Client: What is the target, and what sort of site does it offer?

Consultant: It is the lactam utilization protein LamB from a Flavobacteriaceae bacterium, possibly just one domain of it. The site spans helices and loops, mixing exposed hydrophobic side chains with many polar and charged ones.

Client: The target sequence is: MKIDINADIGEGCVNDKNLFPLISSCNIACGGHIGDNESINNSIKLAINHGVKIGAHPSFPDKLNFGRKLIKISSSDLQKSLTYQINMVIKIAKNYNKRIHHIKLHGALYNSAFTDFKTCEIIINCIKKLPYKVSLFSQYKSLLSSLAKENGIKIYNEVFIDREYNDDLSLVSRKNKNAINNDLNKINRKVLNVFRKKKITSINKVILNVKADTYCIHGDNPMALIIMKSLISYLNSYQIFLK

The starting design, a 69-residue minibinder, is: MSLEEMIEENKEIYNALTVLIEQARDKLQNAEDSGASPEEIEFLRERLADLQKFRKGVMILIIRLMKKQ

Computed backbone of the complex, before any changes:
């Protein structure tokens, strides 16, 4: 059995290089919250060298807040920004005769796309105008996932291994002290339970049905390498291997 | 996924959100009645607003899908 694991890359984290042997796909920061031609090029080279699928990781264009806050921006300006960010990764990947595999949104844009219809429309319109078909990483049963299906866009349902969930399958706000889980045993059991049983337990102890095509670890988590090594070893003991 | 399947999936999501909204309303009312902290009340209000926004978006999508039938 094979598991797909993704990580955010090119976000200024010292250990990006060390994550590549442990992941299936990467989400390359592409100028919204951080990133430029040089960092994108370096990330793509690493992805190719490790056989890792290449994704664009666009955000609200707000470097000051690292894309983590909602900003006042017109629909037209947001669409122009997202198109520019995604095309920068596409253009650089083309220099290596590679196509990008997917898009995964960053920060406040990712969270807004769970519930906000207008945000979802802007994102879908950007994807439909790309030079080729690109998959979208999004949360299971989010509004973005529903609109993507309506528009024939291939979805990879994403689960965060280090985060807690609300009863609607949205992520618990980071303002909650229990939003992040770094307990290795709990993470390992959670991932196995999602992978084999398609079940996740919410912060309110409700058992929810979930579909997961890819599993995310946050690269800025200082325990990311430890968590990933523990998880891969644990999954291997169940004959589940990195895709 | 067929158009009919997408409509039914989104109706299920809508119905699940209706239940969660009722629960969130009750939790907020109970917190207000018991004199919970302003921080807890604000947190519960934000949670309810998020659920309401989500359900509204789902309804817009259901209507759009039904018009395609």
């Amino acid at each position: 059995m094979k598991i797909d694991i993704n990580a955010d890359i090119g976000e200024g984290c010292v250990n990006d290089k060390n994550l590549f042997p442990l992941i299936s796909s990467c989400n390359i920061a592409c100028g919204g919250h951080i990133g430029d031609n040089e960092s994108i090029n370096n990330s793509i080279k690493l992805a190719i060298n490790h056989g890792v699928k290449i994704g664009a990781h666009p955000s609200f264009p707000d470097k000051l807040n690292f894309g983590r806050k909602l900003i006042k921006i017109s629909s037209s300006d947001l669409q122009k920004s997202l198109t520019y960010q995604i095309n920068m990764v596409i253009k650089i990947a083309k220099n290596y005769n590679k196509r990008i595999h997917h898009i995964k949104l960053h920060g406040a844009l990712y969270n807004s796309a769970f519930t906000d219809f207008k945000t979802c429309e802007i994102i879908i319109n950007c994807i439909k105008k790309l030079p080729y078909k690109v998959s979208l990483f999004s949360q299971y049963k989010s509004l973005l996932s529903s609109l993507a299906k309506e528009n024939g866009i291939k979805i990879y349902n994403e689960v965060f291994i280090d985060r807690e969930y609300n009863d609607d399958l949205s992520l618990v706000s980071r303002k909650n002290k229990n939003a992040i889980n770094n307990d290795l045993n709990k993470i390992n059991r959670k991932v196995l339970n999602v992978f084999r049983k398609k079940k996740i337990t919410s912060i309110n102890k409700v058992i929810l049905n979930v579909k997961a095509d890819t599993y995310c670890i946050h690269g800025d988590n200082p325990m990311a390498l430890i968590i990933m090594k523990s998880l891969i070893s644990y999954l291997n003991s169940y004959q589940i291997f990195l895709k | 996924m067929s158009l009919e399947e997408m409509i039914e999936e989104n109706k299920e999501i809508y119905n699940a959100l209706t239940v969660l909204i009722e629960q969130a309303r009750d939790k907020l009312q109970n917190a207000e009645d018991s004199g919970a902290s302003p921080e807890e009340i604000e947190f519960l209000r934000e949670r309810l607003a998020d659920l309401q926004k989500f359900r509204k978006g789902v309804m817009i999508l259901i209507i759009r899908l039904m018009k395609k039938q």

How do they fit together?

Consultant: All structures and outcomes here come from computation, and none has been checked in the laboratory. The binder uses two helices. On the first, Glu9 forms a salt bridge with target Lys149, Asn10 hydrogen-bonds to Ser146, and Leu20 rests against Asp167 and Asp168. On the second, Arg47 pairs with target Asp168, Phe54 and Leu61 cover partly hydrophobic patches, and Arg64 pairs with Glu121 and Glu150. Each variant edits the binder and is compared with the incumbent, the best design so far.

Client: What happens with Met6 to Gln and Lys53 to Gln?

Consultant: Predicted binding is improved, and this variant becomes the incumbent. On the first helix, Met6 lies against target Lys149, whereas Gln6 only grazes it. On the second, Gln53 keeps lysine's contact with target Thr115 and Asp116 and adds a hydrogen bond to Thr115, a natural partner for an amide. Binder Arg47 also gains a hydrogen bond to target Ser170. The new bonds may explain the gain, but neither edit is isolated.

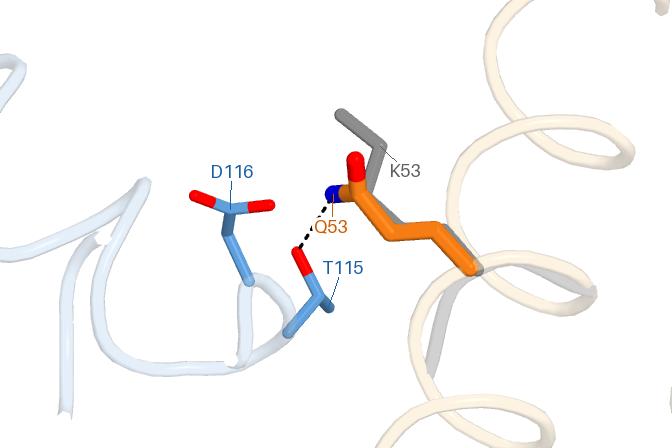
Lys53 to Gln beside target Thr115 and Asp116, with the old side chain gray, the new one orange and target residues blue. The close-ups each come from a single predicted structure, whose polar contacts are dashed; the text counts only contacts that most of the models share.

Client: What about Glu39 to Leu, Phe43 to Leu and Phe54 to His?

Consultant: This is expected to be a stronger binder, so all three edits carry forward. Position 39 has no lasting target contact either way. Leu43 settles against target Lys175, where Phe43 only skims the loop, and neighboring Glu42 gains a salt bridge to that lysine. His54 keeps phenylalanine's contact with target Phe114 and Thr115 but gives up Ser142 and Leu143, while binder Arg64 now reaches Phe117. Smaller side chains may let the helix seat better.

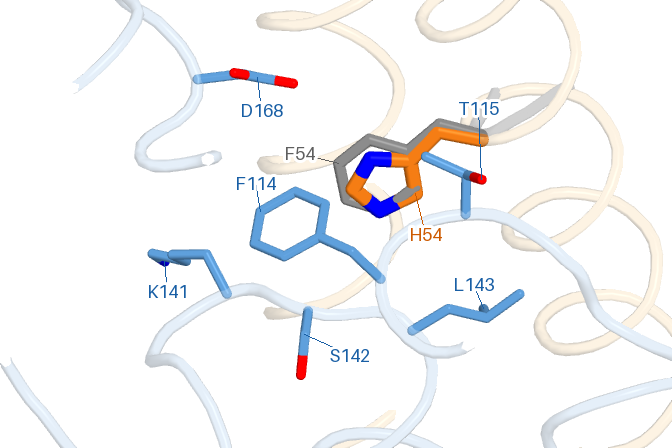
Phe54 to His, with target Phe114, Thr115, Ser142 and Leu143.

Client: How do Arg64 to Glu and Leu65 to Tyr fare?

Consultant: They are predicted to be strongly deleterious, and no reliable bound arrangement emerges. In the incumbent, Arg64 bridges to target Glu121 and Glu150, and Leu65 also touches Glu150. A glutamate at 64 would presumably repel those acids, though the bulkier tyrosine may contribute too.

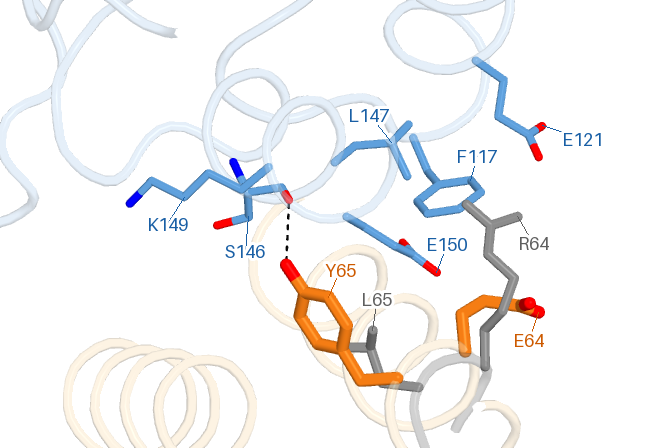
Arg64 to Glu and Leu65 to Tyr, with target Phe117, Glu121 and Glu150.

Client: And Glu9 to Pro, Leu51 to Glu and Leu61 to Met?

Consultant: Predicted binding is sharply reduced. The variant cannot be placed with confidence, so I can only reason from the old contacts. Proline removes the charge that pairs with target Lys149 and tends to disrupt helices. Glu51 would put an acid against target Asp168, and Met61 changes the shape that fits Ser146, Leu147 and Glu150.

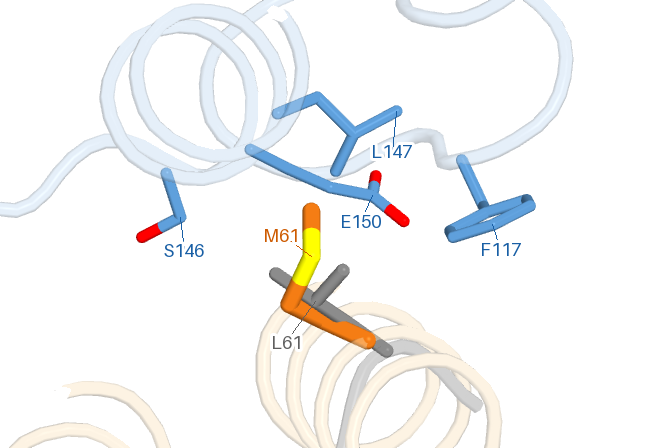
Leu61 to Met, overlaid on the incumbent's pose near target Ser146, Leu147 and Glu150.

Client: What do Leu17 to Ala and Arg47 to Glu do?

Consultant: The result is expected to be a much weaker binder, with an uncertain position on the target. Leu17 only brushes target Asp168, but Arg47 forms a salt bridge with it, lies against Asn166 and hydrogen-bonds to Ser170. Reversing the charge beside this acidic loop is the likelier cause, although alanine might also loosen the binder's own core.

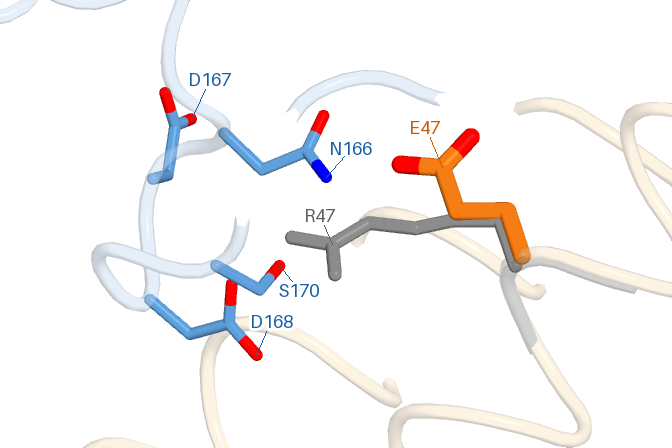
Arg47 to Glu, overlaid on the incumbent's pose near target Asn166, Asp168 and Ser170.

Client: Suppose we take Glu9 to Met and Gln53 to Leu?

Consultant: That pair is predicted to be highly deleterious. Met9 hardly reaches target Lys149, so the salt bridge is gone. Leu53 still lies against target Thr115 and Asp116, but its side chain cannot hydrogen-bond. Binder Lys68 makes extra contact with Glu150, yet this apparently cannot replace the lost polar interactions.

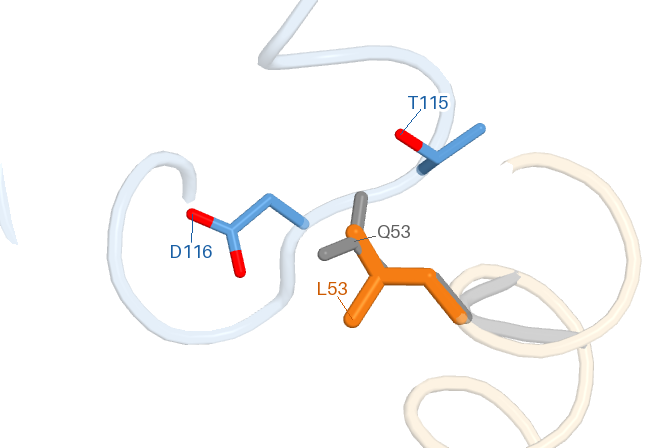
Gln53 to Leu, with target Thr115 and Asp116.

Client: How about Asn10 to Arg and Leu20 to Met?

Consultant: Predicted binding is greatly reduced, with no dependable model of the complex. Asn10 hydrogen-bonds to target Ser146, and arginine may be too long for that spot. Methionine could also fit Asp167 and Asp168 differently from Leu20. The two effects cannot be separated.

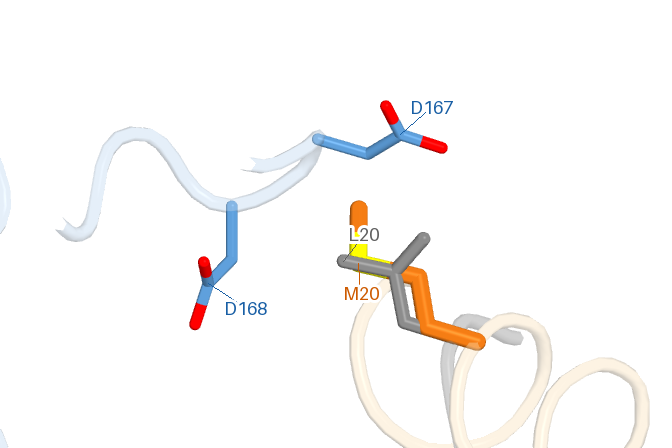
Leu20 to Met, with target Asp167 and Asp168.

Client: What comes of Lys27 to Ala and Leu51 to Phe?

Consultant: This variant is expected to be a weaker binder. Ala27 loses a faint contact with target Asn204, Phe51 touches Asp168 just as leucine does, and binder Gln6 moves closer to Lys149. Those contacts do not clearly explain the decline.

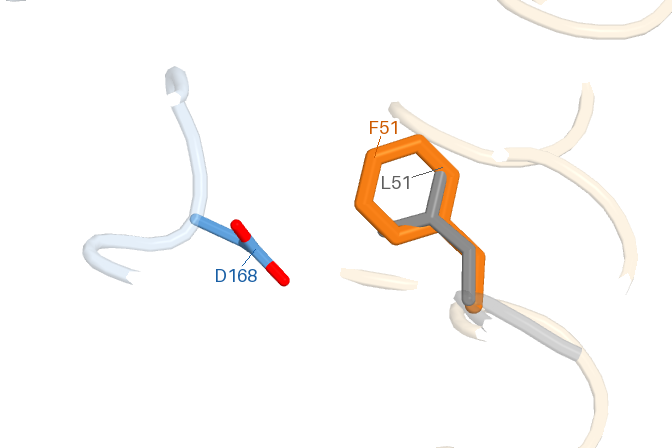
Leu51 to Phe, with target Asp168.

Client: And Gln53 to Phe with Leu65 to Phe?

Consultant: Together they are predicted to be severely deleterious. Both rings keep their target neighbors, Thr115 and Asp116 for position 53 and Glu150 for 65, but the hydrogen bond to Thr115 disappears. So do the salt bridges from binder Glu9 and Glu42, and Leu61's contact with Glu150. His54 does gain a hydrogen bond to target Asp168. Such scattered changes suggest that the added bulk shifts the whole binder.

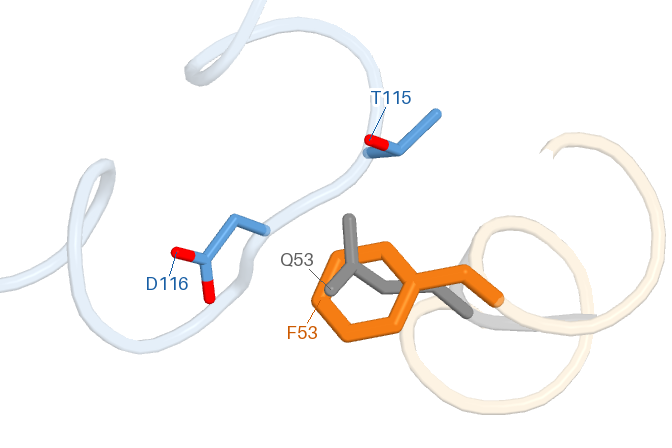
Gln53 to Phe, with target Thr115 and Asp116.

Client: What about Gln6 to Ala, Arg47 to Leu and Leu61 to Glu?

Consultant: Predicted binding is heavily reduced, and the docking becomes unreliable. Gln6 has little contact to lose. Leu47, however, cannot supply arginine's bonds to target Asp168 and Ser170, and Glu61 would put a negative charge beside hydrophobic Leu147 and acidic Glu150. Either could be enough.

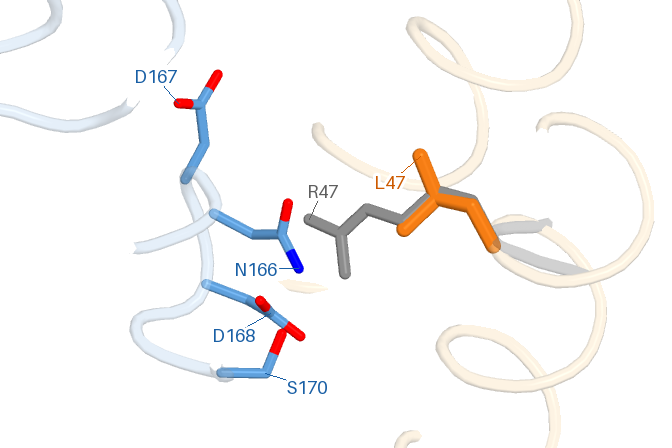
Arg47 to Leu, overlaid on the incumbent's pose near target Asn166, Asp168 and Ser170.

Client: How do Glu46 to Gln, Gln53 to Ser and Val58 to Phe turn out?

Consultant: The design is expected to be a far weaker binder. Gln46 loses the salt bridge that Glu46 makes with target Lys175. Ser53 hydrogen-bonds to the backbone of Thr115 but no longer lies against Asp116. Phe58 reaches target Ser142, Leu143 and Ser146, where valine only skirts Leu143. Binder His54 gains hydrogen bonds to Asp168 and the Lys141 backbone, while Arg64 leaves Phe117. New contacts evidently need not compensate for displaced ones.

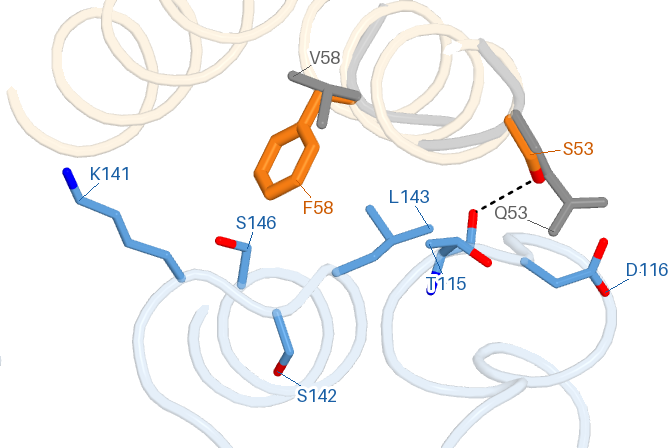
Gln53 to Ser and Val58 to Phe, with target Thr115, Asp116, Ser142, Leu143 and Ser146.

Client: What happens with Arg47 to Thr and Val58 to Lys?

Consultant: These edits are predicted to be very deleterious, leaving no trustworthy placement. Threonine is short and uncharged, so it cannot form arginine's salt bridge with target Asp168. Lys58 would also bring a charge near hydrophobic Leu143. Glutamate, leucine and threonine at 47 all accompany large predicted losses, which points to a need for arginine, though each comes with other edits.

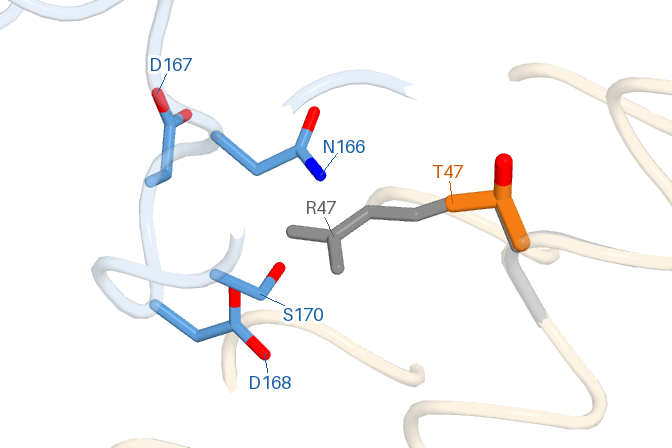
Arg47 to Thr, overlaid on the incumbent's pose near target Asn166, Asp168 and Ser170.

Client: And Lys27 to Leu, Leu43 to His and Leu51 to Phe?

Consultant: Predicted binding is reduced. Leu27 drops the marginal contact with target Asn204, and Phe51 stays against Asp168, while binder Leu20 loses Asp167. His43 no longer holds contact with target Lys175, and the salt bridges from Glu42 and Glu46 go too. Leu43 may help position that lysine between the binder's acids.

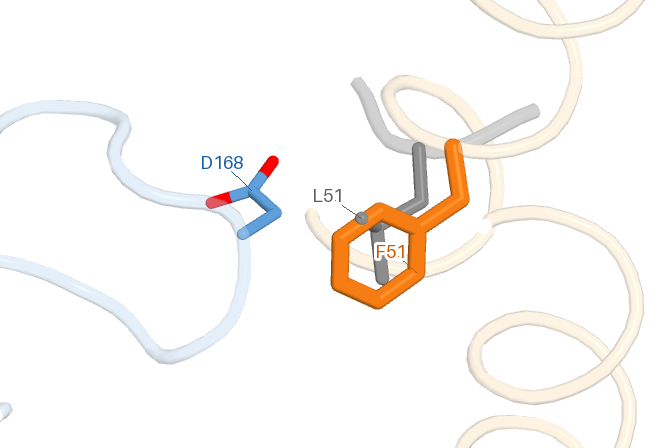
Leu51 to Phe, shown against target Asp168.

Client: What do Asp50 to His and His54 to Ile do?

Consultant: They give what is expected to be a much weaker binder, with no convincing bound geometry. Asp50 only grazes target Thr115, whereas His54 lies against it and Phe114. Branched isoleucine may fit there less well than a flat histidine or phenylalanine ring, but the larger residue at 50 could also interfere.

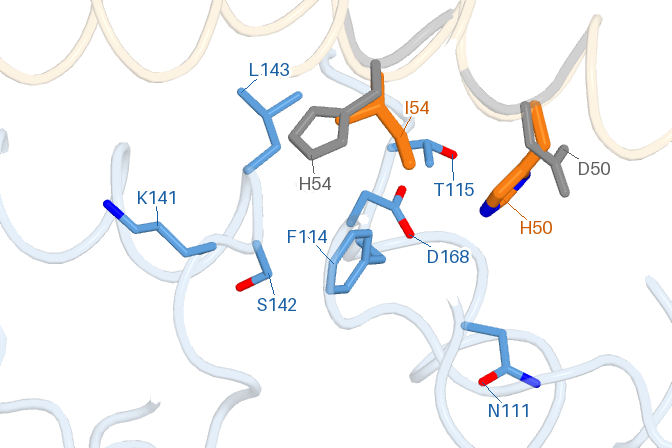
His54 to Ile and Asp50 to His, overlaid on the incumbent's pose near target Phe114 and Thr115.

Client: How about Ile60 to Arg and Met66 to Lys?

Consultant: The pair is predicted to be beneficial, making this the new incumbent. Arg60 keeps isoleucine's contact with target Phe117, position 66 stays clear of the target, and binder Leu43 gains contact with Asn176. Arginine can lie against an aromatic ring, and extra positive charge may suit nearby Glu121, but no new salt bridge appears. Lys66 may simply suit an exposed position better than methionine.

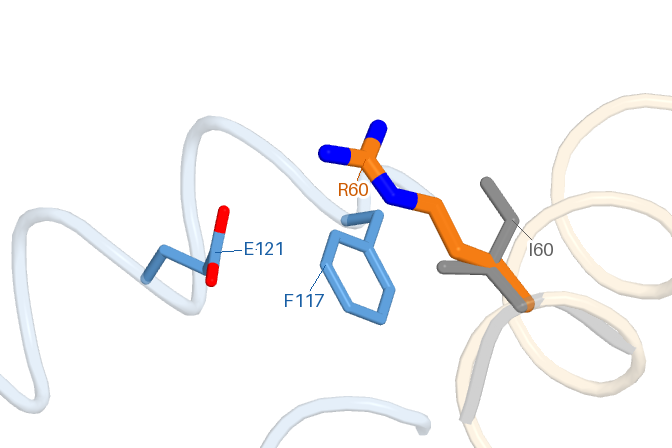
Ile60 to Arg, with target Phe117 and Glu121.

Client: What about Glu9 to Lys, Lys27 to Leu and Leu61 to Met?

Consultant: Predicted binding is drastically reduced, and the model settles on no credible pose. Lys9 would face target Lys149 with a like charge, replacing a salt bridge. Position 27 has little contact at stake, while Met61 again alters the fit near Leu147. Proline, methionine and lysine at 9 all accompany large predicted losses, suggesting that the acid matters.

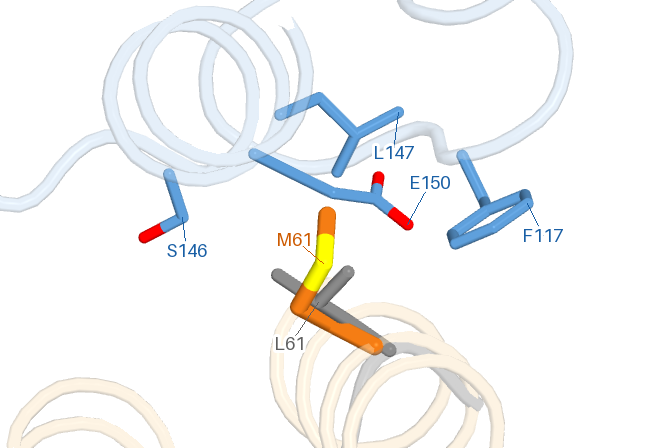
Leu61 to Met, overlaid on the incumbent's pose beside target Ser146, Leu147 and Glu150.

Client: And Asn15 to Ala with Lys27 to Ala?

Consultant: Predicted binding is essentially unchanged, so the incumbent stays. Position 15 has no persistent target contact either way, and Ala27 gives up only the slight touch on Asn204. Since Ala27 seems tolerated here, Phe51 becomes the likelier cause of the earlier decline when those two edits come together.

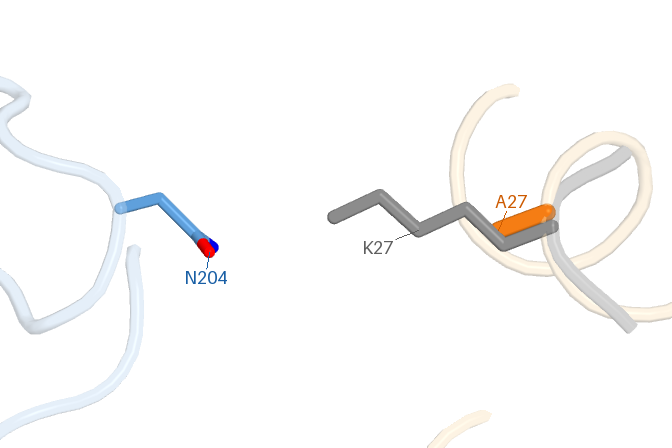
Lys27 to Ala, with target Asn204.

Client: Which design is best overall?

Consultant: The incumbent with Met6 to Gln, Glu39 to Leu, Phe43 to Leu, Lys53 to Gln, Phe54 to His, Ile60 to Arg and Met66 to Lys. It is expected to be a far stronger binder than the start, and its interface is modelled with confidence.

Its sequence is: MSLEEQIEENKEIYNALTVLIEQARDKLQNAEDSGASPLEIELLRERLADLQQHRKGVMRLIIRLKKKQ

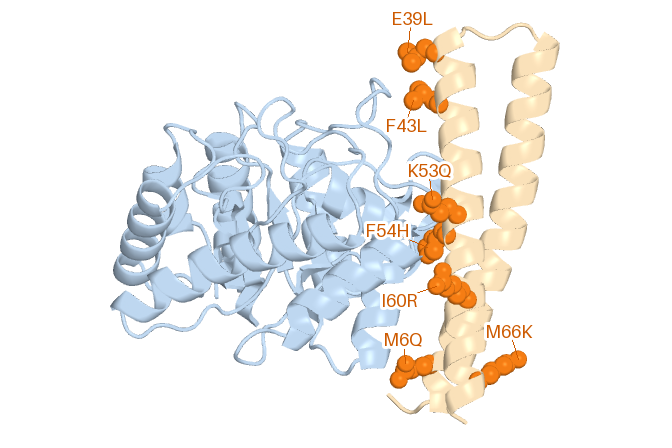
The whole final complex, with the target pale blue, the binder pale orange and side chains that differ from the start as orange spheres.

Client: So what does this target want from a binder?

Consultant: The predictions favor complementary charges, with the caution that every edit is judged in combination. Binder Arg47 serves the loop around target Asp168, while Arg64 meets Glu121 and Glu150, with Lys68 also pairing with Glu150. Acids belong at 9, facing target Lys149, and at 42 and 46, facing Lys175 alongside Leu43.

They also favor amides at binder positions 10 and 53 for hydrogen bonds to target Ser146 and Thr115, histidine at 54 against Phe114, arginine at 60 against Phe117, and leucines at 20, 51, 61 and 65. Positions 15 and 27 appear to tolerate alanine. The predictions argue against removing or reversing the paired charges, putting hydrophobic residues at 53, adding charge at 58 or 61, and placing bulky aromatics at 51, 58 or 65.